Recognition of an HMA Domain by a Designed Minibinder

The target was an HMA domain-containing protein from Seleniivibrio, and the binder was a minibinder of 73 residues. Every structure and every effect described here was computed by a prediction model, not measured, and real binding may differ.

Target sequence: MNCYYLQIEGMGFENGTVCVPCVFAFLKEIEKQKGVMSVRFLSMEKEFLVASEDPKPEKVKKRALEALKKAGLSLGKEFRLRSVRTCC
Starting binder sequence: SSSRFTLYTEKDENGNIVAAANRDKETGEVRLIAQDKSDKNVLTPKEITEEEAEELKNASDDDFAEAAARILQ

In silico complex, binder last:
């Protein structure tokens, strides 16, 4: 099991706010992605913590981009993936 | 519009979200996140019973916050 931090743009984090429906929409879509075992929101850091079977960050990046596309379509918004990094 | 979602949030003294409930009126879906018992800095999806989900789904906008607060306790 591998651990990743995801930074996402377009959810208000840049302005010190949180778009709660955006967070929920992404949580819904990312938990459906292949290899994703769990997802959590780090409220203070405004990041997502993803546990995945994928050992390579590039595969997790692909899953995150697909989830963001689906969440964005659901809300009529565009989200951007700022970074994917391993927890260690 | 503003009527698509029914939202409830709980925040700590610094304005950080510690719990939330969201109802999407377009899909009928209700989801909750709350502080993890083992790590209060982490919010995780909260599993609710079918009865709790049905109550939240059918609640009026005024009743939603009260029901969500009770379920999140």

The site on the target posed a mixed chemical problem. Its helices offered a greasy surface, made of Val20, Pro21, Phe24, Leu27 and Leu75, with the charged Lys28 and Glu31 close by. Beside it ran a strand bearing Arg40, Phe41 and Leu42, and loops contributing Val18, Ser43 and Met44. A binder therefore had to cover hydrophobic surface while also answering charges and exposed backbone. In the starting model, the binder's Phe5, Leu7, Ala20 and Ile33 lay against the greasy helical surface, Glu29 and Arg31 paired with target charges, and Val42, Leu43 and Thr44 ran along the target's strand. Each mutant below is compared with the parent sequence, meaning the best design up to that point.

1. Introducing Leu43→Phe into the binder was predicted to decrease its affinity for the target by a wide margin. Leu43 sat in the binder's fourth strand, where its backbone hydrogen-bonded to the backbone of the target's Phe41 and its side chain lay against Phe41 and Ser43. With phenylalanine the model gave no trustworthy placement, so no new contacts can be read. The larger aromatic ring was possibly too bulky here. The parent sequence stayed as it was.

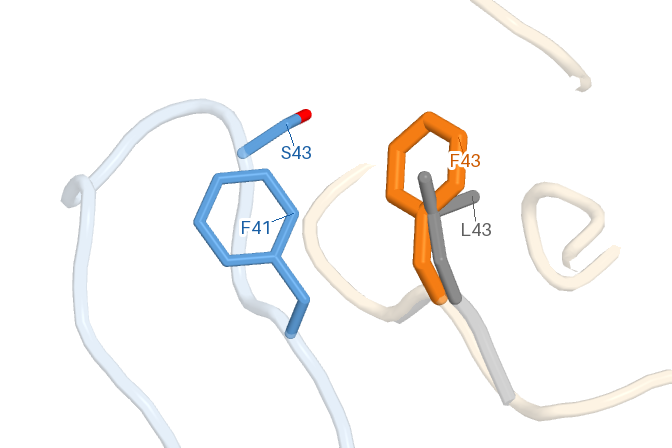
Close-up of Leu43→Phe beside the target's Phe41 and Ser43, with the old side chain in gray, the new one in orange and the target's residues in blue. Dashes in these pictures mark polar contacts in a single prediction; the discussion ignores those that don't recur across predictions.

2. Carrying Leu43→His, the binder was expected to attach to the target far less firmly than the parent sequence. The same leucine, with its contacts to the target's Phe41 and Ser43, was replaced by a polar ring, and again the model could not settle on a reliable complex. Histidine is less hydrophobic than leucine, which may have suited it poorly to a place beside Phe41. The substitution was not kept.

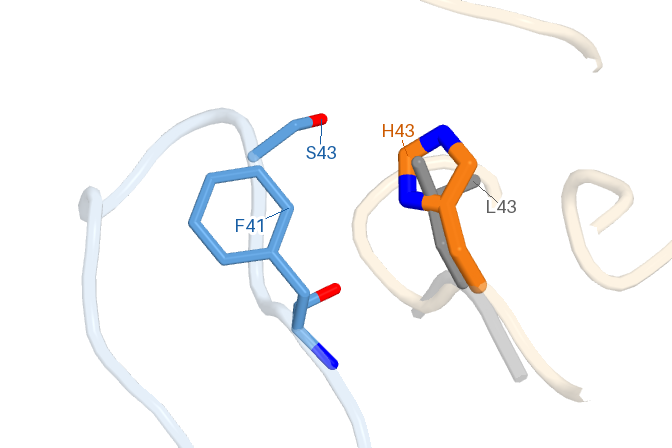
Close-up of Leu43→His beside the target's Phe41 and Ser43.

3. The binder was altered by Phe5→Tyr. Its modelled grip on the target was thereby loosened. Phe5, in the first strand, rested on the target's Pro21 and Leu75, and Tyr5 kept both contacts. Next to it, however, binder residue Arg4 lost its hydrogen bond to the target's Ser74. The added hydroxyl brought polarity to a greasy spot, a plausible reason for the loss. The parent kept its phenylalanine.

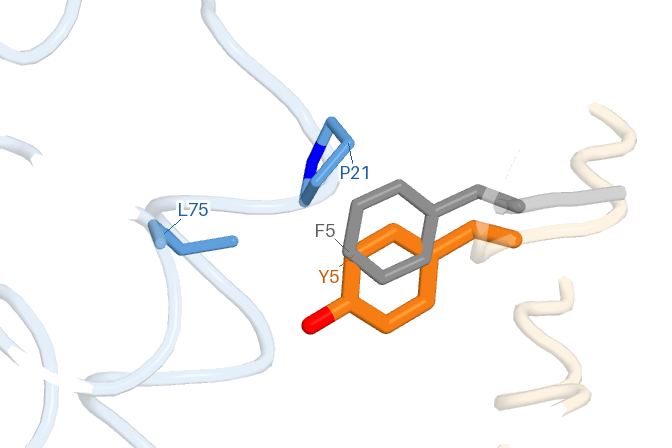
Close-up of Phe5→Tyr beside the target's Pro21 and Leu75.

4. Introducing Phe5→Ala and Ile17→Phe together into the binder was predicted to decrease its affinity for the target greatly. Phe5 had covered the target's Pro21 and Leu75. Ile17, in a loop, had touched Val18 with its side chain and hydrogen-bonded to Ser43 through its backbone. No dependable pose emerged for the pair. Alanine would leave much of the greasy surface uncovered, which may have contributed, but the two effects cannot be separated. Neither substitution was carried forward.

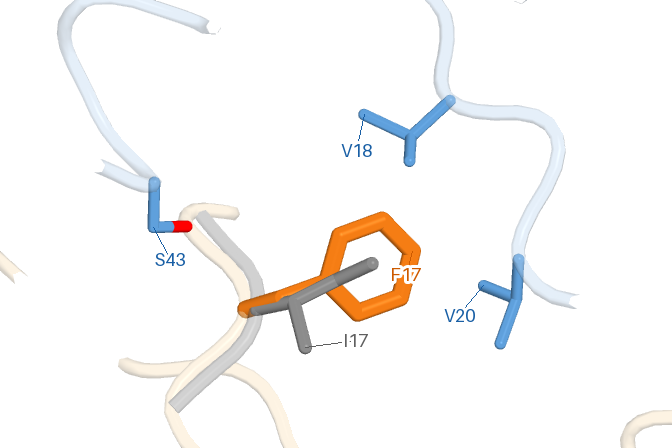
Close-up of Ile17→Phe, laid onto the earlier design's pose, beside the target's Val18, Val20 and Ser43.

5. Carrying Phe5→Val, the binder was expected to attach to the target much less firmly. Here position 5 changed alone, with valine taking the place of the ring that had lain on the target's Pro21 and Leu75. The predicted complex lost its definition, leaving no contacts to compare. Valine is hydrophobic but considerably smaller, so greasiness without bulk was probably not enough. The parent sequence was unchanged.

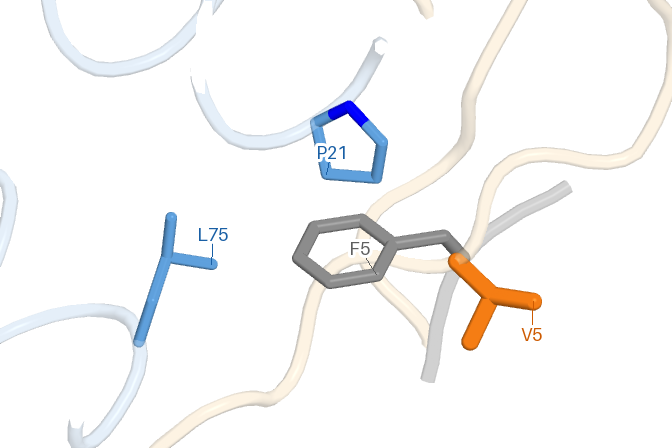
Close-up of Phe5→Val beside the target's Pro21 and Leu75.

6. The binder was altered by Leu43→Pro. Its grip on the target was thereby, according to the model, severely loosened. In the parent, Leu43 joined its backbone to that of the target's Phe41 and set its side chain against Phe41 and Ser43. The proline mutant had no pose worth interpreting. Proline lacks the backbone N–H of other residues and fits strands poorly, a likely handicap in this position. Leucine was retained.

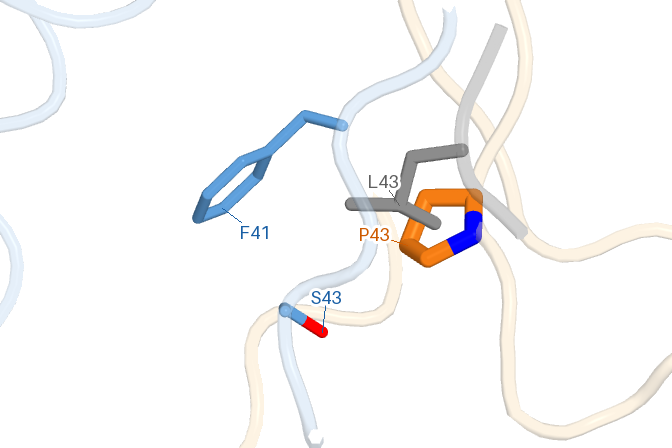
Close-up of Leu43→Pro beside the target's Phe41 and Ser43.

7. Introducing Ile17→Lys into the binder was predicted to decrease its affinity for the target by a large amount. Ile17 had met the target's Val18 through its side chain and Ser43 through its backbone. With lysine, the position of the binder on the target became uncertain. A charged side chain is a poor partner for Val18, and this may explain the result. The parent sequence kept Ile17.

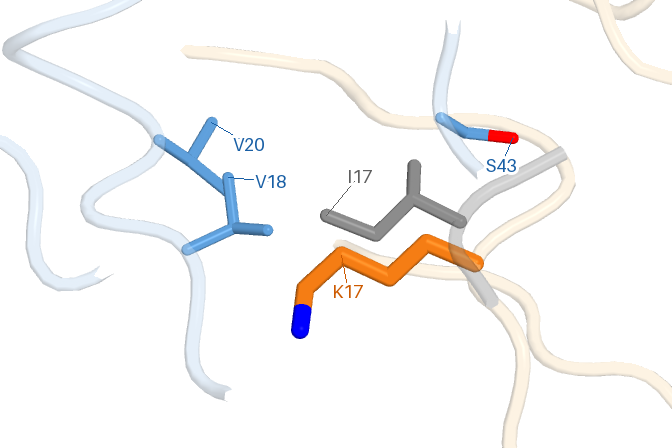
Close-up of Ile17→Lys beside the target's Val18, Val20 and Ser43.

8. Carrying Glu66→Ala, the binder was expected to attach to the target more firmly. Residue 66 sat in the binder's second helix and had no steady contact with the target, either as glutamate or as alanine. The contacts therefore do not explain the gain, and any effect was presumably indirect, through the binder itself. Ala66 was carried forward into the parent sequence.

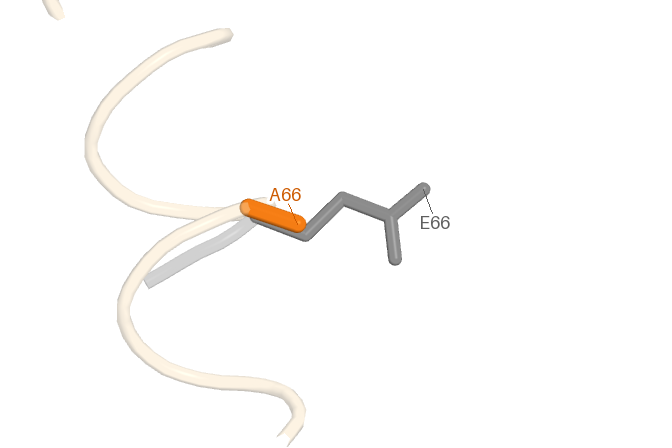
Close-up of Glu66→Ala, with no target residue near enough to be drawn.

9. The binder was altered by Thr9→Ala. Its predicted grip on the target was thereby loosened, and heavily. Thr9, in the first strand, had made only marginal contact with the target's Val20, and Ala9 made none that lasted. So small a contact hardly seems to account for so large a loss. Alanine suits strands less well than threonine, so the strand itself may have suffered. Thr9 stayed in the parent.

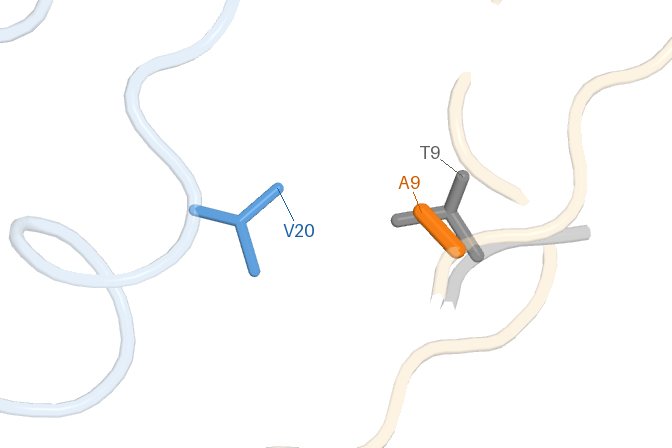
Close-up of Thr9→Ala beside the target's Val20.

10. Introducing Ile17→Val and Asn22→Leu into the binder was predicted to leave its affinity for the target essentially unchanged. Val17 kept both of isoleucine's contacts, to the target's Val18 and, through the backbone, to Ser43. Position 22 lay in the second strand, where asparagine had touched Phe24; leucine touched Phe24 and Pro21. The similar chemistry of valine and isoleucine may explain why the loop held. The extra contact at Pro21 brought no visible net gain, and neither substitution was adopted.

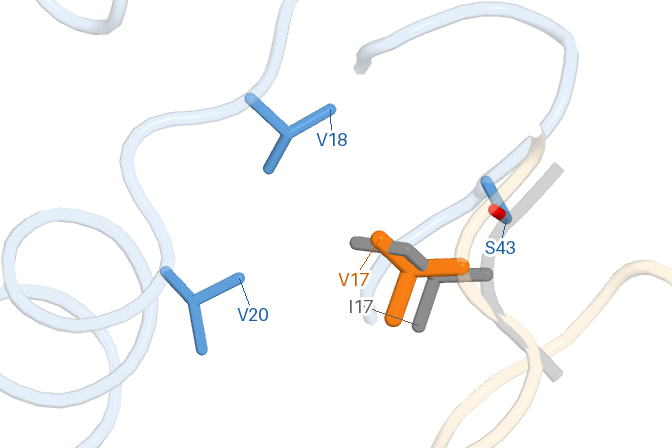
Close-up of Ile17→Val beside the target's Val18, Val20 and Ser43.

11. Carrying Pro45→Thr and Ala65→Ile, the binder was expected to attach to the target more firmly. Pro45, in the fourth strand, had only grazed the target's Glu31 and Val39, and Thr45 made no steady contact. Residue 65, in the second helix, had none before or after. Elsewhere, binder residue Arg31 exchanged a contact with the target's Lys28 for one with Leu27. Moving away from a like charge may have helped, though the pair cannot be credited separately. Both substitutions joined the parent sequence.

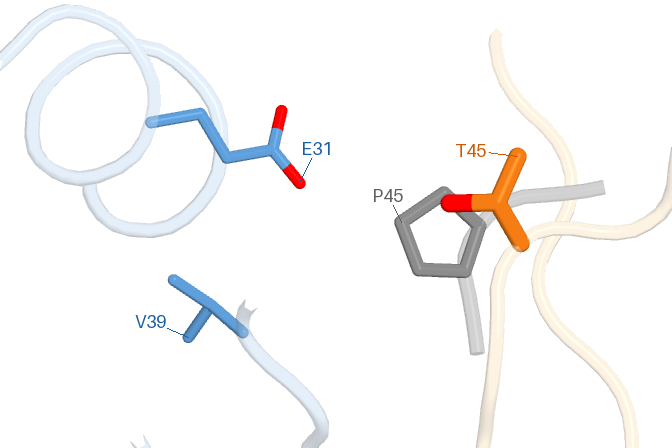
Close-up of Pro45→Thr beside the target's Glu31 and Val39.

12. The binder was altered by Arg31→Asn and Ile33→Val. Its modelled grip on the target was thereby greatly loosened. Both residues lay in the third strand. Arg31 had touched the target's Phe24 and Leu27 and formed a salt bridge with Glu31; Asn31 kept only Phe24. Val33 still touched Phe24, as isoleucine had. Contacts from binder residues Arg4, Thr9 and Leu43 also disappeared. Loss of the positive charge facing Glu31 was a probable contributor, but the paired change leaves this unproven. The parent sequence was retained.

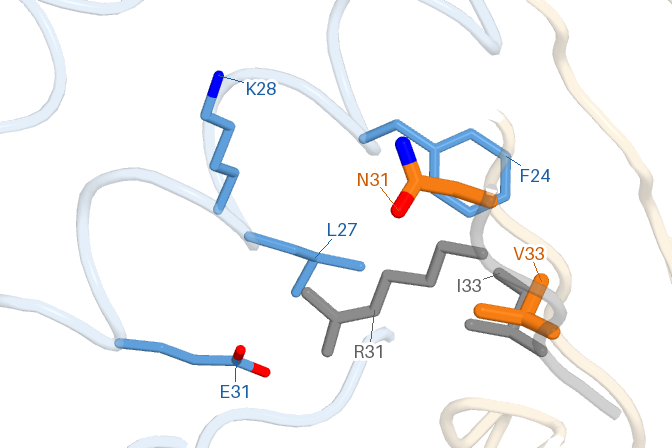
Close-up of Arg31→Asn and Ile33→Val beside the target's Phe24, Leu27, Lys28 and Glu31.

13. Introducing Asn22→Val into the binder was predicted to decrease its affinity for the target. Valine, like asparagine, touched the target's Phe24 from the second strand, but it reached nothing new, and binder residue Thr9 lost its contact with Val20. Valine is small, so it may have added too little hydrophobic cover to repay the change; the contacts give no fuller explanation. Asn22 remained.

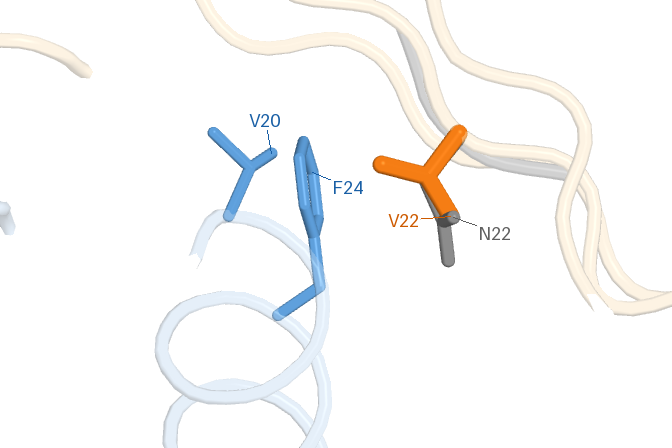
Close-up of Asn22→Val beside the target's Val20 and Phe24.

14. Carrying Asn22→Ile, the binder was expected to attach to the target more firmly. Asparagine had touched only Phe24 of the target, whereas isoleucine touched both Phe24 and Pro21. A larger hydrophobic side chain in place of a polar one probably suited this greasy surface. Reaching Pro21 cannot be the whole answer, since leucine had done so in an earlier paired mutant without net benefit. Ile22 was carried forward.

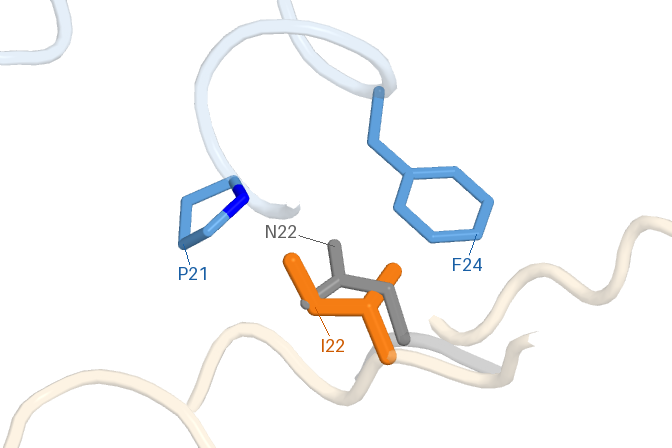
Close-up of Asn22→Ile beside the target's Pro21 and Phe24.

15. The binder was altered by Ile22→Leu and Ile48→Leu. Its predicted grip on the target was thereby loosened to a large degree. Leu22 still touched the target's Pro21 and Phe24, and residue 48, in a loop, had no steady target contact in either form. Around them, Arg4 lost its hydrogen bond to Ser74, Thr9 lost Val20, and Leu7 moved from Pro21 to Val20, while Glu29 gained a contact with Lys28. Leucine's different branching may have disturbed the fit, but which substitution did the harm is unknown. Both isoleucines stayed.

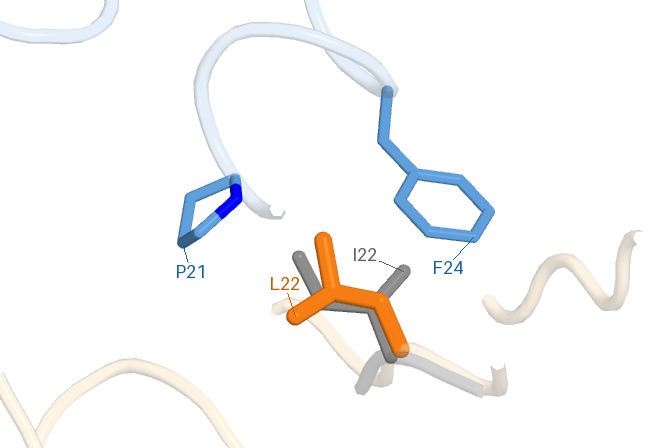
Close-up of Ile22→Leu beside the target's Pro21 and Phe24.

16. Introducing Glu29→Gln and Val42→Phe into the binder was predicted to decrease its affinity for the target. In the third strand, glutamate's salt bridge with the target's Lys28 became a plain hydrogen bond. In the fourth, Phe42 kept valine's contacts with Arg40 and Leu42 and added Leu49. Meanwhile binder residue Asn41 lost hydrogen bonds to Ser43 and Met44, and Arg31 lost Leu27. Giving up the charge attraction to Lys28 may have weighed against the mutant, though the shares of the two changes are unresolved. The parent sequence stood.

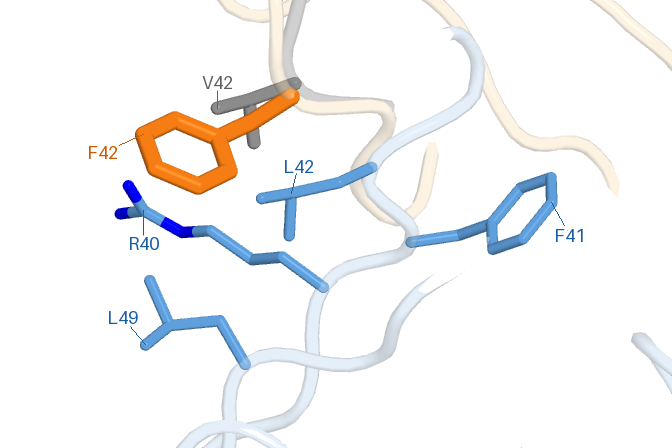
Close-up of Val42→Phe beside the target's Arg40, Phe41, Leu42 and Leu49.

17. Carrying Lys11→Thr and Ile17→Val, the binder was expected to attach to the target with about equal firmness. Residue 11, in the first strand, had no steady target contact as lysine or as threonine. Val17 again kept the side-chain contact with Val18 and the backbone hydrogen bond to Ser43. Valine's likeness to isoleucine fits this neutral result. Thr9 lost its contact with Val20, at no evident cost. The parent sequence was not replaced.

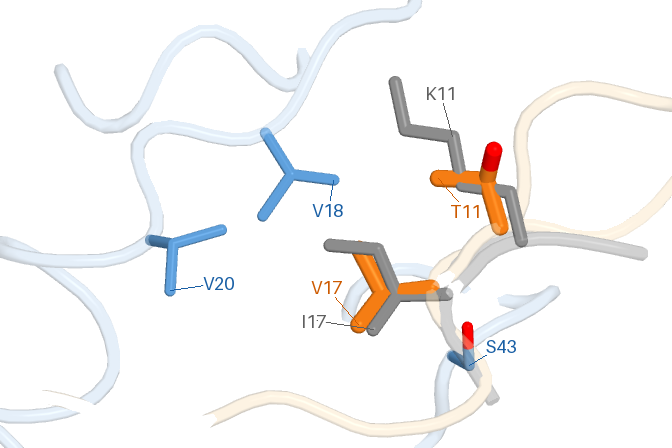
Close-up of Ile17→Val and Lys11→Thr beside the target's Val18, Val20 and Ser43.

18. The binder was altered by Ile17→Val and Glu29→Arg. Its modelled grip on the target was thereby loosened. Val17 held the same contacts as isoleucine, but Arg29 made no steady contact where glutamate had formed a salt bridge with the target's Lys28. Two positive charges repel, so the reversal at position 29 is the likelier cause, although it was not tested alone. Neither substitution was kept.

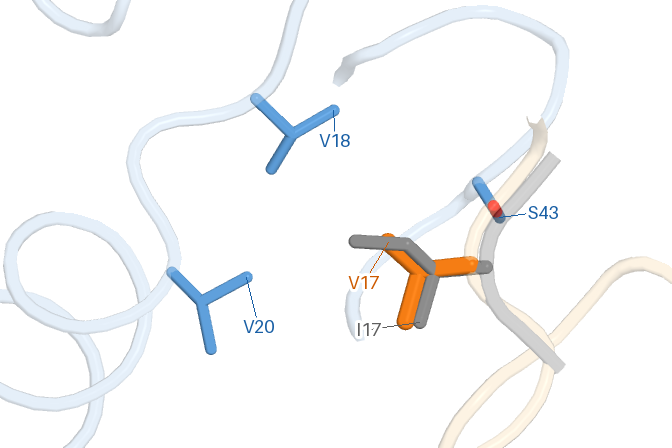
Close-up of Ile17→Val beside the target's Val18, Val20 and Ser43.

The best design overall was thus the starting sequence with Asn22→Ile, Pro45→Thr, Ala65→Ile and Glu66→Ala, and its predicted binding was far better than that of the start.

Final binder sequence: SSSRFTLYTEKDENGNIVAAAIRDKETGEVRLIAQDKSDKNVLTTKEITEEEAEELKNASDDDFIAAAARILQ

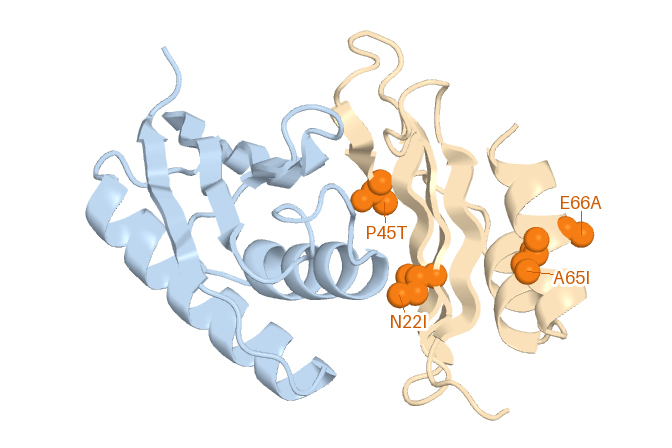
The whole final complex, with the target in pale blue, the binder in pale orange and the side chains that differ from the start as orange spheres.

For this target, the predictions favored a hydrophobic core with charges placed around it. Position 5 needed phenylalanine to cover Pro21 and Leu75: valine failed badly, and tyrosine lost ground even with its contacts intact. Position 22 favored isoleucine against Pro21 and Phe24. Valine there was worse than asparagine, and leucine, seen only in paired mutants, never helped. Position 43 called for leucine beside Phe41, since phenylalanine, histidine and proline were all heavily penalized. Position 17 accepted isoleucine or valine next to Val18, but not lysine.

The charged positions carry more doubt, because each was changed only in company. The predictions nevertheless favored a negative side chain at 29 to meet Lys28, and a positive one at 31 to meet Glu31. Thr9 was also best left alone, for reasons its slight contact does not reveal. Finally, gains came from positions 45, 65 and 66, which had little or no contact with the target, so residues away from the interface deserve attention too. What the predictions advised against was a charge beside Val18, a small side chain at position 5, proline at position 43, and a positive charge facing Lys28.